# Substitutions in a minibinder against a bacterial MoaD family protein

The target is a bacterial MoaD family protein, or one domain of it: MDMKVKFFAYIRDYTNSREIEFGYCKTVRELLQRLCKKYGQKFKDRVFKGEELSGEVLILVNGRDIVHLNHLNTTLNEDDEICIFPVIAGG

The starting design is a 94-residue helical minibinder: DSEEMREFLREKLGDVLSLLKKNGLLNDEQVEVVVNLLAGADSEEKMNEVKDEVVEFVEEVGRRRGMSDEEIERRVEIARDVLELLIEQILKYR

Backbone model:
């Protein structure tokens, strides 16, 4: 089953896609790690700072920010919709 | 009902709405105005008018603050995409 991943605003500069179908991942961490492998270092630098989220993106699972779920350990279901938005550093 | 729609927006789309604040595009009071305008809009056309007004406001604030064209464009792009997602979710709810 394929998950739906949507990229918003200038995140699309790094993915060249508005939306993709992506293979099932058990957690948000796994999803983001595999997306980083697919899209490369520039995408990875936006998403991660070391092993943690950089603070430059906001991740929604079915409309809910993962900070209100289980952060990177948030478990995913096969039909989940993931949205990745940028957060402008320094305002 | 307008009150039911406001509650839907706050409870189910609060994290989407927060992007407007987290990106410094709107303050708390301005987000509440957007919530009320969207809840009162009875058509996709009226909701798109709200989107256009928010985008224009974000652009105007950027120009008034002396932001570069590039920074204004990034802010506008985020505002537009957030409002498009909100409208999409409202239409699915109704």
């Amino acid at each position: 089953m394929d998950m739906k991943v949507k990229f918003f605003a200038y995140i699309r500069d790094y993915t060249n896609s508005r939306e993709i179908e992506f293979g099932y991942c058990k957690t948000v961490r796994e999803l983001l790690q595999r997306l980083c492998k697919k899209y490369g270092q520039k995408f990875k630098d936006r998403v991660f700072k070391g092993e943690e989220l950089s603070g430059e993106v906001l991740i929604l699972v079915n409309g809910r920010d993962i900070v209100h779920l289980n952060h990177l350990n948030t478990t995913l279901n096969e039909d989940d919709e993931i949205c990745i938005f940028p957060v402008i550093a320094g305002g | 009902d307008s009150e039911e729609m406001r509650e839907f927006l706050r409870e189910k789309l609060g994290d989407v709405l927060s992007l407007l604040k987290k990106n410094g595009l709107l303050n708390d009071e301005q987000v509440e105005v957007v919530v009320n305008l969207l809840a009162g809009a009875d058509s996709e056309e009226k909701m798109n008018e709200v989107k256009d007004e928010v985008v224009e406001f974000v652009e105007e604030v950027g120009r008034r603050r002396g932001m570069s064209d590039e920074e204004i464009e990034r802010r506008v792009e985020i505002a537009r995409d957030v409002l498009e997602l909100l409208i999409e979710q409202i239409l699915k709810y109704r």

The site centers on the target's strand residues Phe8, Leu58, Phe85 and Pro86, with Ile88 in an adjoining loop. Binder helix 1 lays Leu19 and Lys22 against this nonpolar surface, while its Asp15 and Asn23 make polar contacts. Helix 4 contributes Ile78, Val82 and Leu85, and its Glu77 and Asp81 pair with the target's Arg12.

All structures and binding effects described here are computed predictions, not measurements. Each mutant is compared with the reference, the best design so far, which is initially the starting design.

1. N23W with R74T leaves predicted affinity about level. Binder Asn23 hydrogen-bonds to the backbone of target Ile88, whereas tryptophan spreads over the target from Phe85 to Ile88 and makes a main-chain hydrogen bond with its Gly91. Binder Thr74 touches target Tyr10, as the arginine does. The added packing may simply offset the lost polar bond, and the reference is unchanged.

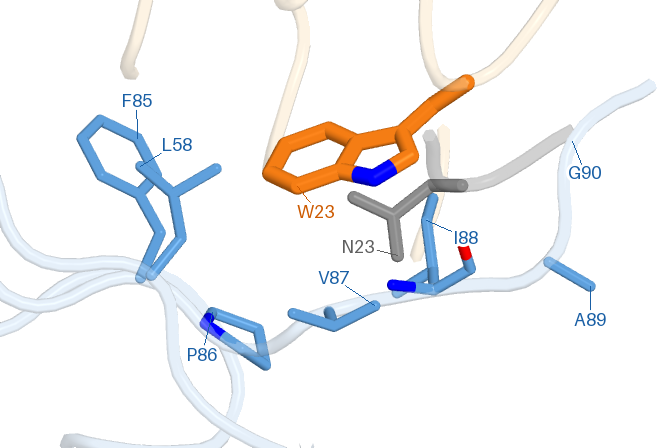
N23W beside target Phe85, Pro86, Val87 and Ile88, with the old side chain gray, the new one orange and target residues blue. Dashes in these pictures mark polar contacts in a single prediction; a bond that most other predictions lack is treated as absent in the text.

2. R74W with I78L is expected to hurt binding. In helix 4, Trp74 reaches beyond target Tyr10 to Pro86 and Ile88. Binder Leu78 keeps target Pro86 but trades Ile88 for Ala9 and Phe85, and binder Lys22 leaves target Leu58. More nonpolar contact need not mean a better fit, and neither substitution is kept.

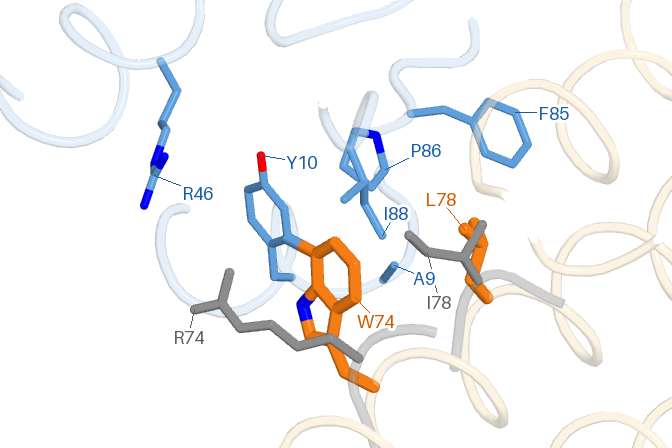
R74W and I78L with target Ala9, Tyr10, Phe85, Pro86 and Ile88.

3. E77D with D81Y is predicted to destabilize the complex severely, and no reliable binding arrangement emerges. In the reference, both acidic side chains form salt bridges with target Arg12, and binder Asp81 also rests on target Phe8 and hydrogen-bonds to the backbone of Ala9. Shortening one acid and replacing the other with a bulky neutral ring probably dismantles this polar anchor.

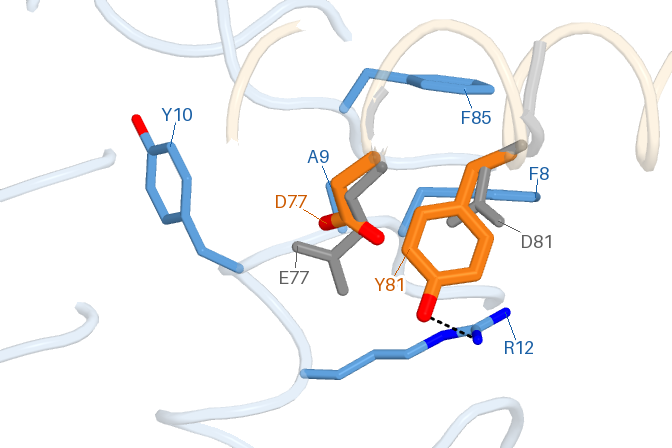
E77D and D81Y near target Phe8, Ala9, Tyr10 and Arg12.

4. K12E with L85Y comes out ahead in the prediction and becomes the reference. Binder Leu85 touches only target Phe85, while the larger tyrosine also reaches Phe8 and Cys83, a plausible match for this aromatic patch. Binder position 12, in helix 1, merely grazes the loop around target Gly63 before and after. The gain comes despite the loss of salt bridges from binder Asp15 to target Arg64 and from binder Glu88 to target Lys6. The contacts point toward the tyrosine, but its effect is not isolated.

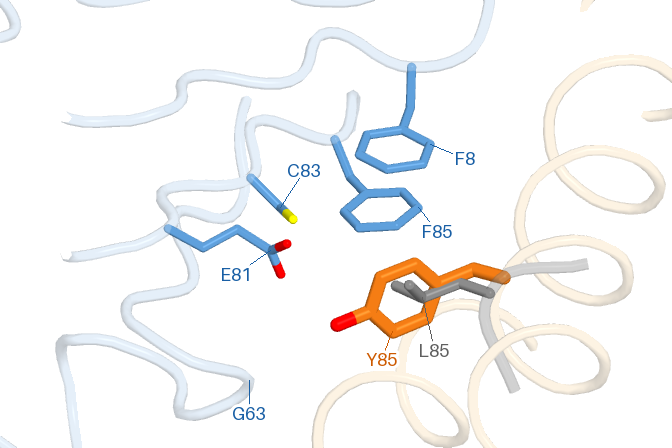
L85Y with target Phe8, Cys83 and Phe85.

5. With E77A and D81P, predicted affinity falls steeply, and the binder cannot be placed with confidence. Both carboxylates facing target Arg12 are gone. Proline also lacks the amide hydrogen that a helix needs, so distortion of helix 4 may compound the loss of charge.

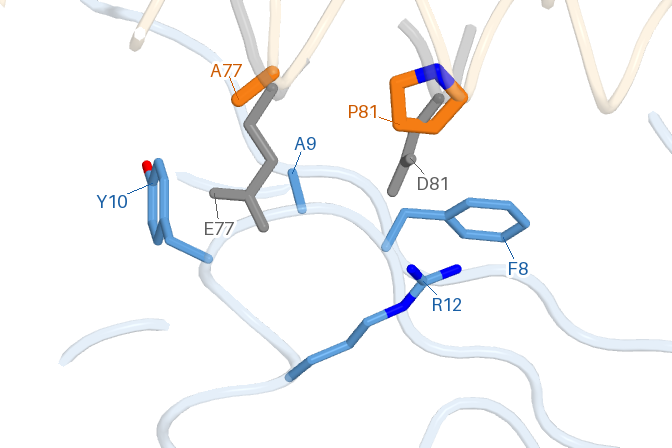
E77A and D81P near target Phe8, Ala9, Tyr10 and Arg12.

6. F57H with M67F outperforms the reference in silico, and both substitutions are carried forward. Binder position 57 lies in helix 3 and position 67 in a loop. Neither has a persistent contact with the target before or after, so the contacts do not explain the gain.

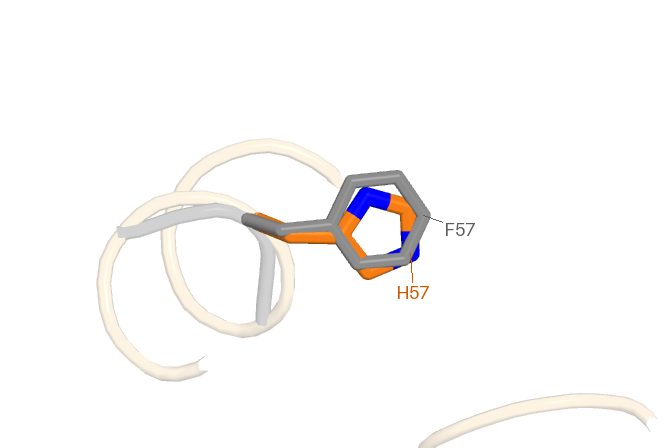
F57H in the binder, with no target residue near enough to be drawn.

7. L19I with R75Y comes out behind in the prediction. Binder position 19 still meets target Leu58 and Phe85, and position 75 still meets target Ile88. Elsewhere, binder Ile78 loses target Tyr10, and a new salt bridge from binder Lys22 to target Asp65 does not rescue the mutant. The substituted residues keep their partners, so the cause is unclear, although β-branched isoleucine may suit helix 1 less well than leucine.

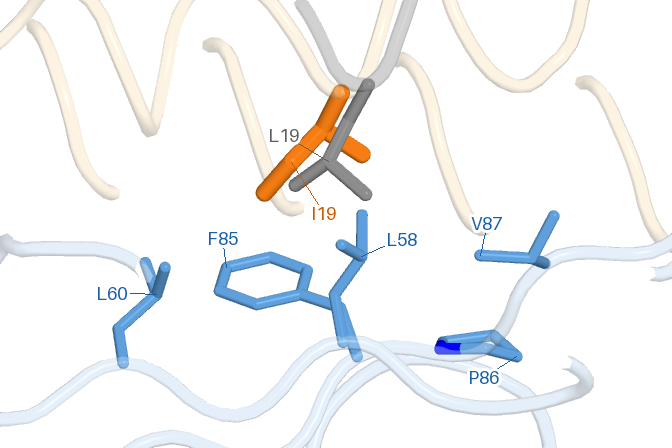
L19I among target Leu58, Leu60, Phe85, Pro86 and Val87.

8. K22G with R75V is expected to hurt binding greatly. The long binder side chains Lys22 and Arg75 lie against target Leu58 and Ile88, respectively, whereas their replacements only brush Ile88. Binder Asp15 and Asn23 also lose their hydrogen bonds to the target backbone. The hydrocarbon stems of lysine and arginine may help seat the helices, and glycine may additionally loosen helix 1.

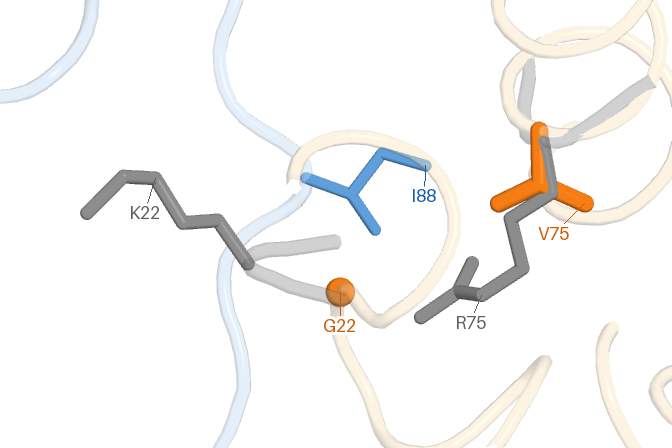
K22G and R75V near target Ile88, with the old binder superimposed on the new pose.

9. With E53M and E77W, predicted affinity rises, and this mutant becomes the reference. Binder Glu77 touches target Ala9, bonds to the backbone of Tyr10 and pairs with Arg12. Tryptophan gives up the polar bonds and lays its broad ring against target Ala9, Tyr10 and Asp13. Binder Glu11 also gains a backbone hydrogen bond to target Arg64. Position 53, in helix 3, makes no lasting target contact in either form, but an indirect contribution remains possible.

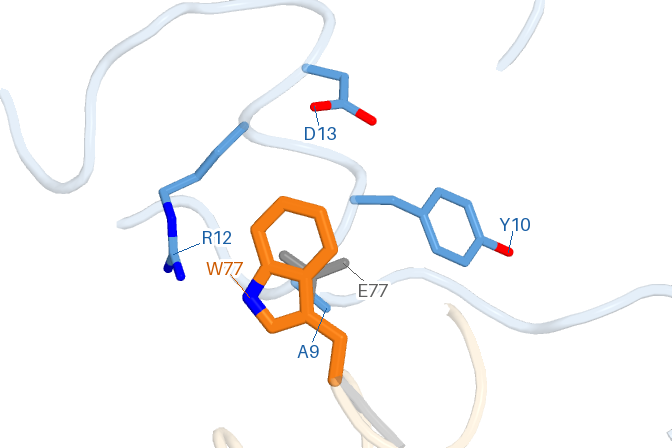
E77W with target Ala9, Tyr10, Arg12 and Asp13.

10. S2V with W77E roughly ties in the prediction, so the reference keeps Ser2 and Trp77. Binder position 2 stays clear of the interface, and the restored glutamate touches target Ala9 and bonds to the backbone of Tyr10. This edge of the site appears to accept either aromatic packing or a polar bond, which cautions against crediting tryptophan alone for the gain in mutant 9.

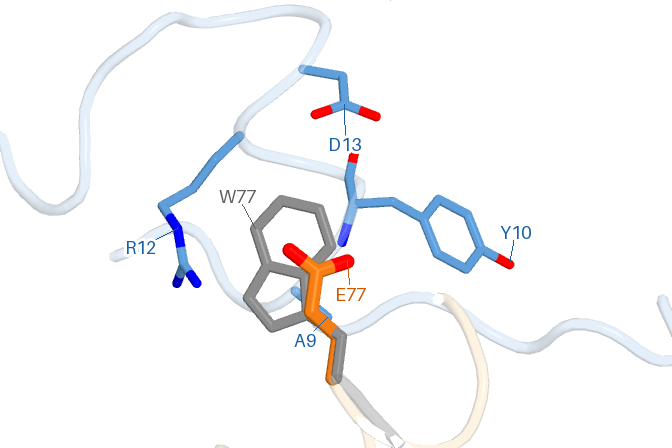
W77E with target Ala9, Tyr10, Arg12 and Asp13.

11. N23T with W77N underperforms in silico by a wide margin. In the reference, binder Asn23 hydrogen-bonds to the backbone of target Pro86 and Ile88. Threonine, shorter and without an amide, makes no sustained contact. Binder Asn77 only skims target Ala9, and binder Lys22 and Ile78 come away from target Leu58 and Tyr10, respectively. Both positions have tolerated other residues, so the likely problem is that these replacements offer little in return for what they remove.

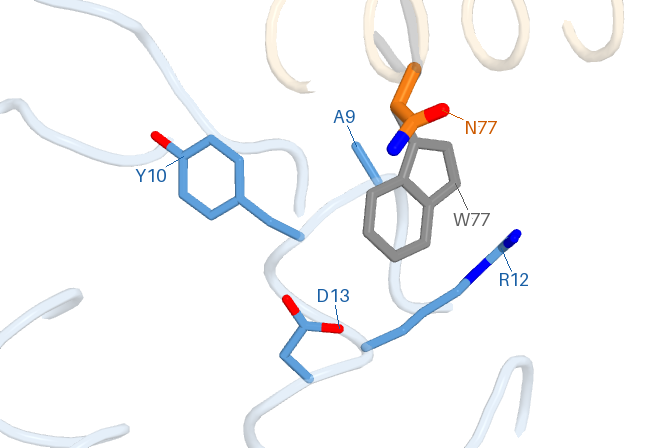
W77N with target Ala9, Tyr10, Arg12 and Asp13.

12. D15I with L19F is predicted to destabilize the complex strongly. Binder Ile15 still touches target Asp65 but cannot reproduce the aspartate's hydrogen bonds to that residue's backbone and to target His68. Binder Phe19 adds target Pro86 and Val87 to its partners, yet binder Lys22 loses target Leu58, and binder Glu11 and Asn23 lose their bonds to target Arg64 and Pro86. Lost polar bonds and crowding by the ring may both contribute.

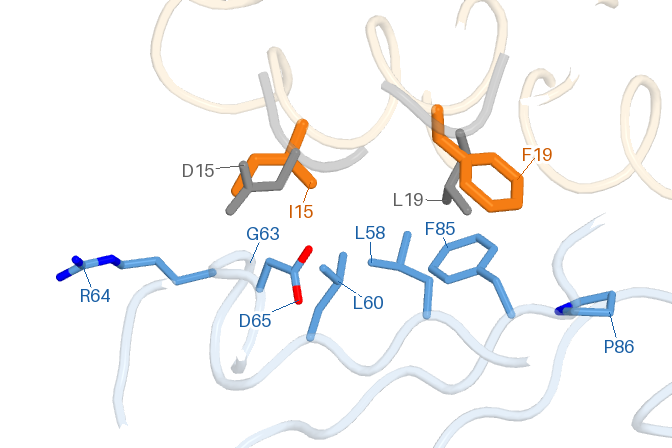
D15I and L19F with target Leu58, Arg64, Asp65, Phe85 and Pro86.

13. R75Y with V82W comes out far behind in the prediction, with no trustworthy model of the complex. Binder Arg75 and Val82 normally lie against target Ile88 and Phe85. Since Tyr75 still allows docking in mutant 7, the likelier cause is tryptophan overfilling the space that valine occupies, although V82W is not tested alone.

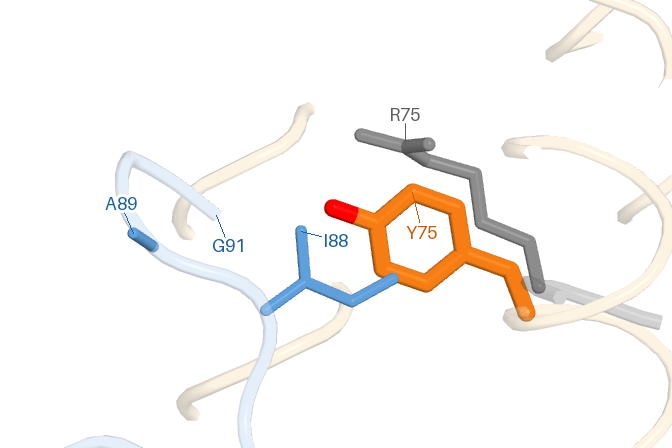
R75Y near target Ile88, Ala89 and Gly91, with the mutant superimposed on the reference pose.

14. With D15G and K22V, predicted affinity falls sharply. Binder Gly15 has no side chain to bond with target Asp65 or His68. Binder Val22 gives up the lysine's contact with target Leu58 and makes only glancing contact with Val87 and Gly91. Both replacements are also poorer helix formers, so helix 1 may lose stability along with its contacts.

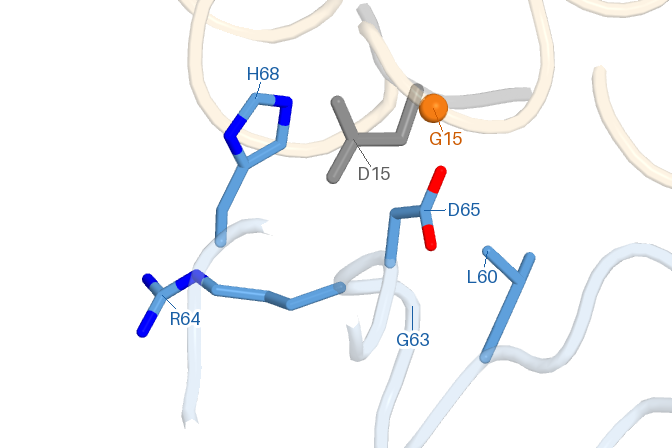
D15G near target Leu60, Arg64, Asp65 and His68.

15. W77E with I78V is expected to hurt binding substantially. Binder Glu77 regains the salt bridge with target Arg12, while Val78, one carbon smaller than isoleucine, keeps target Tyr10 and Ile88 but loses Pro86. Binder Glu11 also loses its bond to target Arg64. Because W77E is tolerated in mutant 10, suspicion falls on I78V, which may leave a gap over the target's proline.

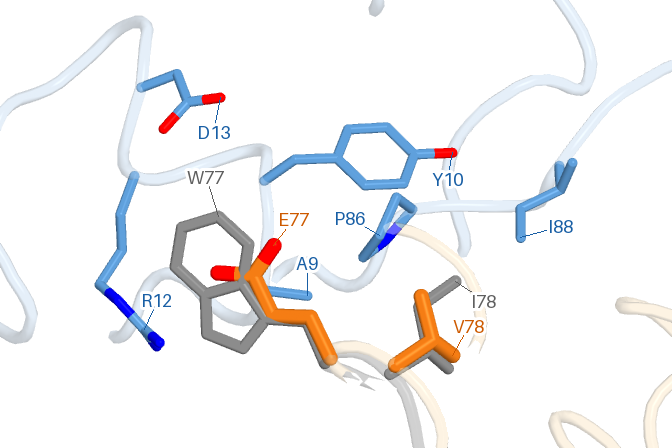
W77E and I78V with target Ala9, Tyr10, Arg12, Pro86 and Ile88.

16. K22T with I78L markedly underperforms the reference in silico. Binder Thr22 no longer reaches target Leu58, Leu78 exchanges target Tyr10 for Ala9, and binder Asn23 loses its bond to target Pro86. Mutant 2 likewise combines Leu78 with loss of the Leu58 contact, so altered branching at position 78 and lost packing at position 22 are both plausible causes.

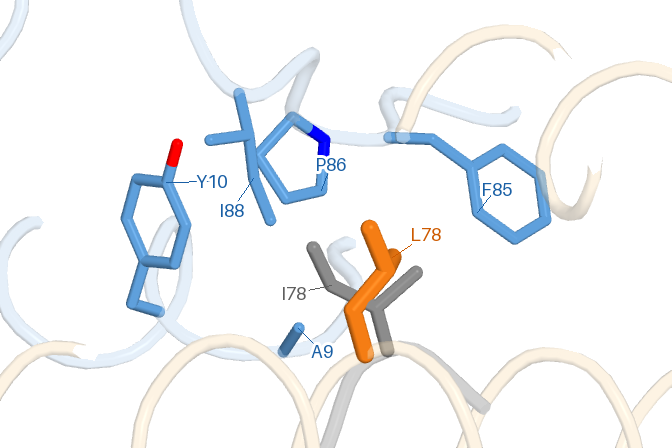
I78L among target Ala9, Tyr10, Phe85, Pro86 and Ile88.

The best design overall is mutant 9, which carries K12E, E53M, F57H, M67F, E77W and L85Y. It comes out far ahead of the starting design in the prediction, and its interface is modelled with confidence.

Its sequence is: DSEEMREFLREELGDVLSLLKKNGLLNDEQVEVVVNLLAGADSEEKMNEVKDMVVEHVEEVGRRRGFSDEEIERRVWIARDVLEYLIEQILKYR

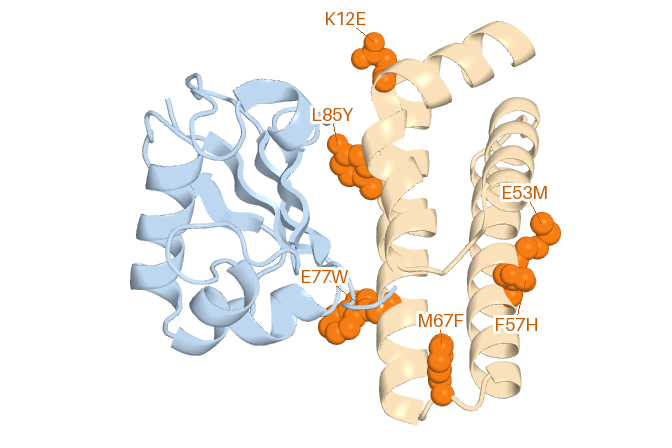
The whole final complex, with the target pale blue, the binder pale orange and the side chains that differ from the start as orange spheres.

For this target, the predictions favor a closely fitted nonpolar center bordered by polar anchors. The binder's center consists of Leu19 on target Leu58 and Phe85, Ile78 on target Tyr10, Pro86 and Ile88, and a compact Val82 on target Phe85. Beside it, an aromatic residue at binder position 85 covers target Phe8 and Cys83, and the long binder side chains Lys22 and Arg75 reach target Leu58 and Ile88. The binder's anchors are Asp15 for target His68 and the Asp65 backbone, Asn23 for the target backbone at Pro86 and Ile88, and Asp81 for target Arg12 and the Ala9 backbone. There is some latitude, since binder position 77 accepts tryptophan or glutamate and position 23 appears to tolerate tryptophan.

Because the substitutions come in pairs, these preferences remain inferences. Within that limit, the predictions disfavor removing an anchor without supplying other contacts, adding bulk at binder position 19 or 82, shortening Lys22, trimming or reshaping Ile78, and placing glycine or proline in the binding helices.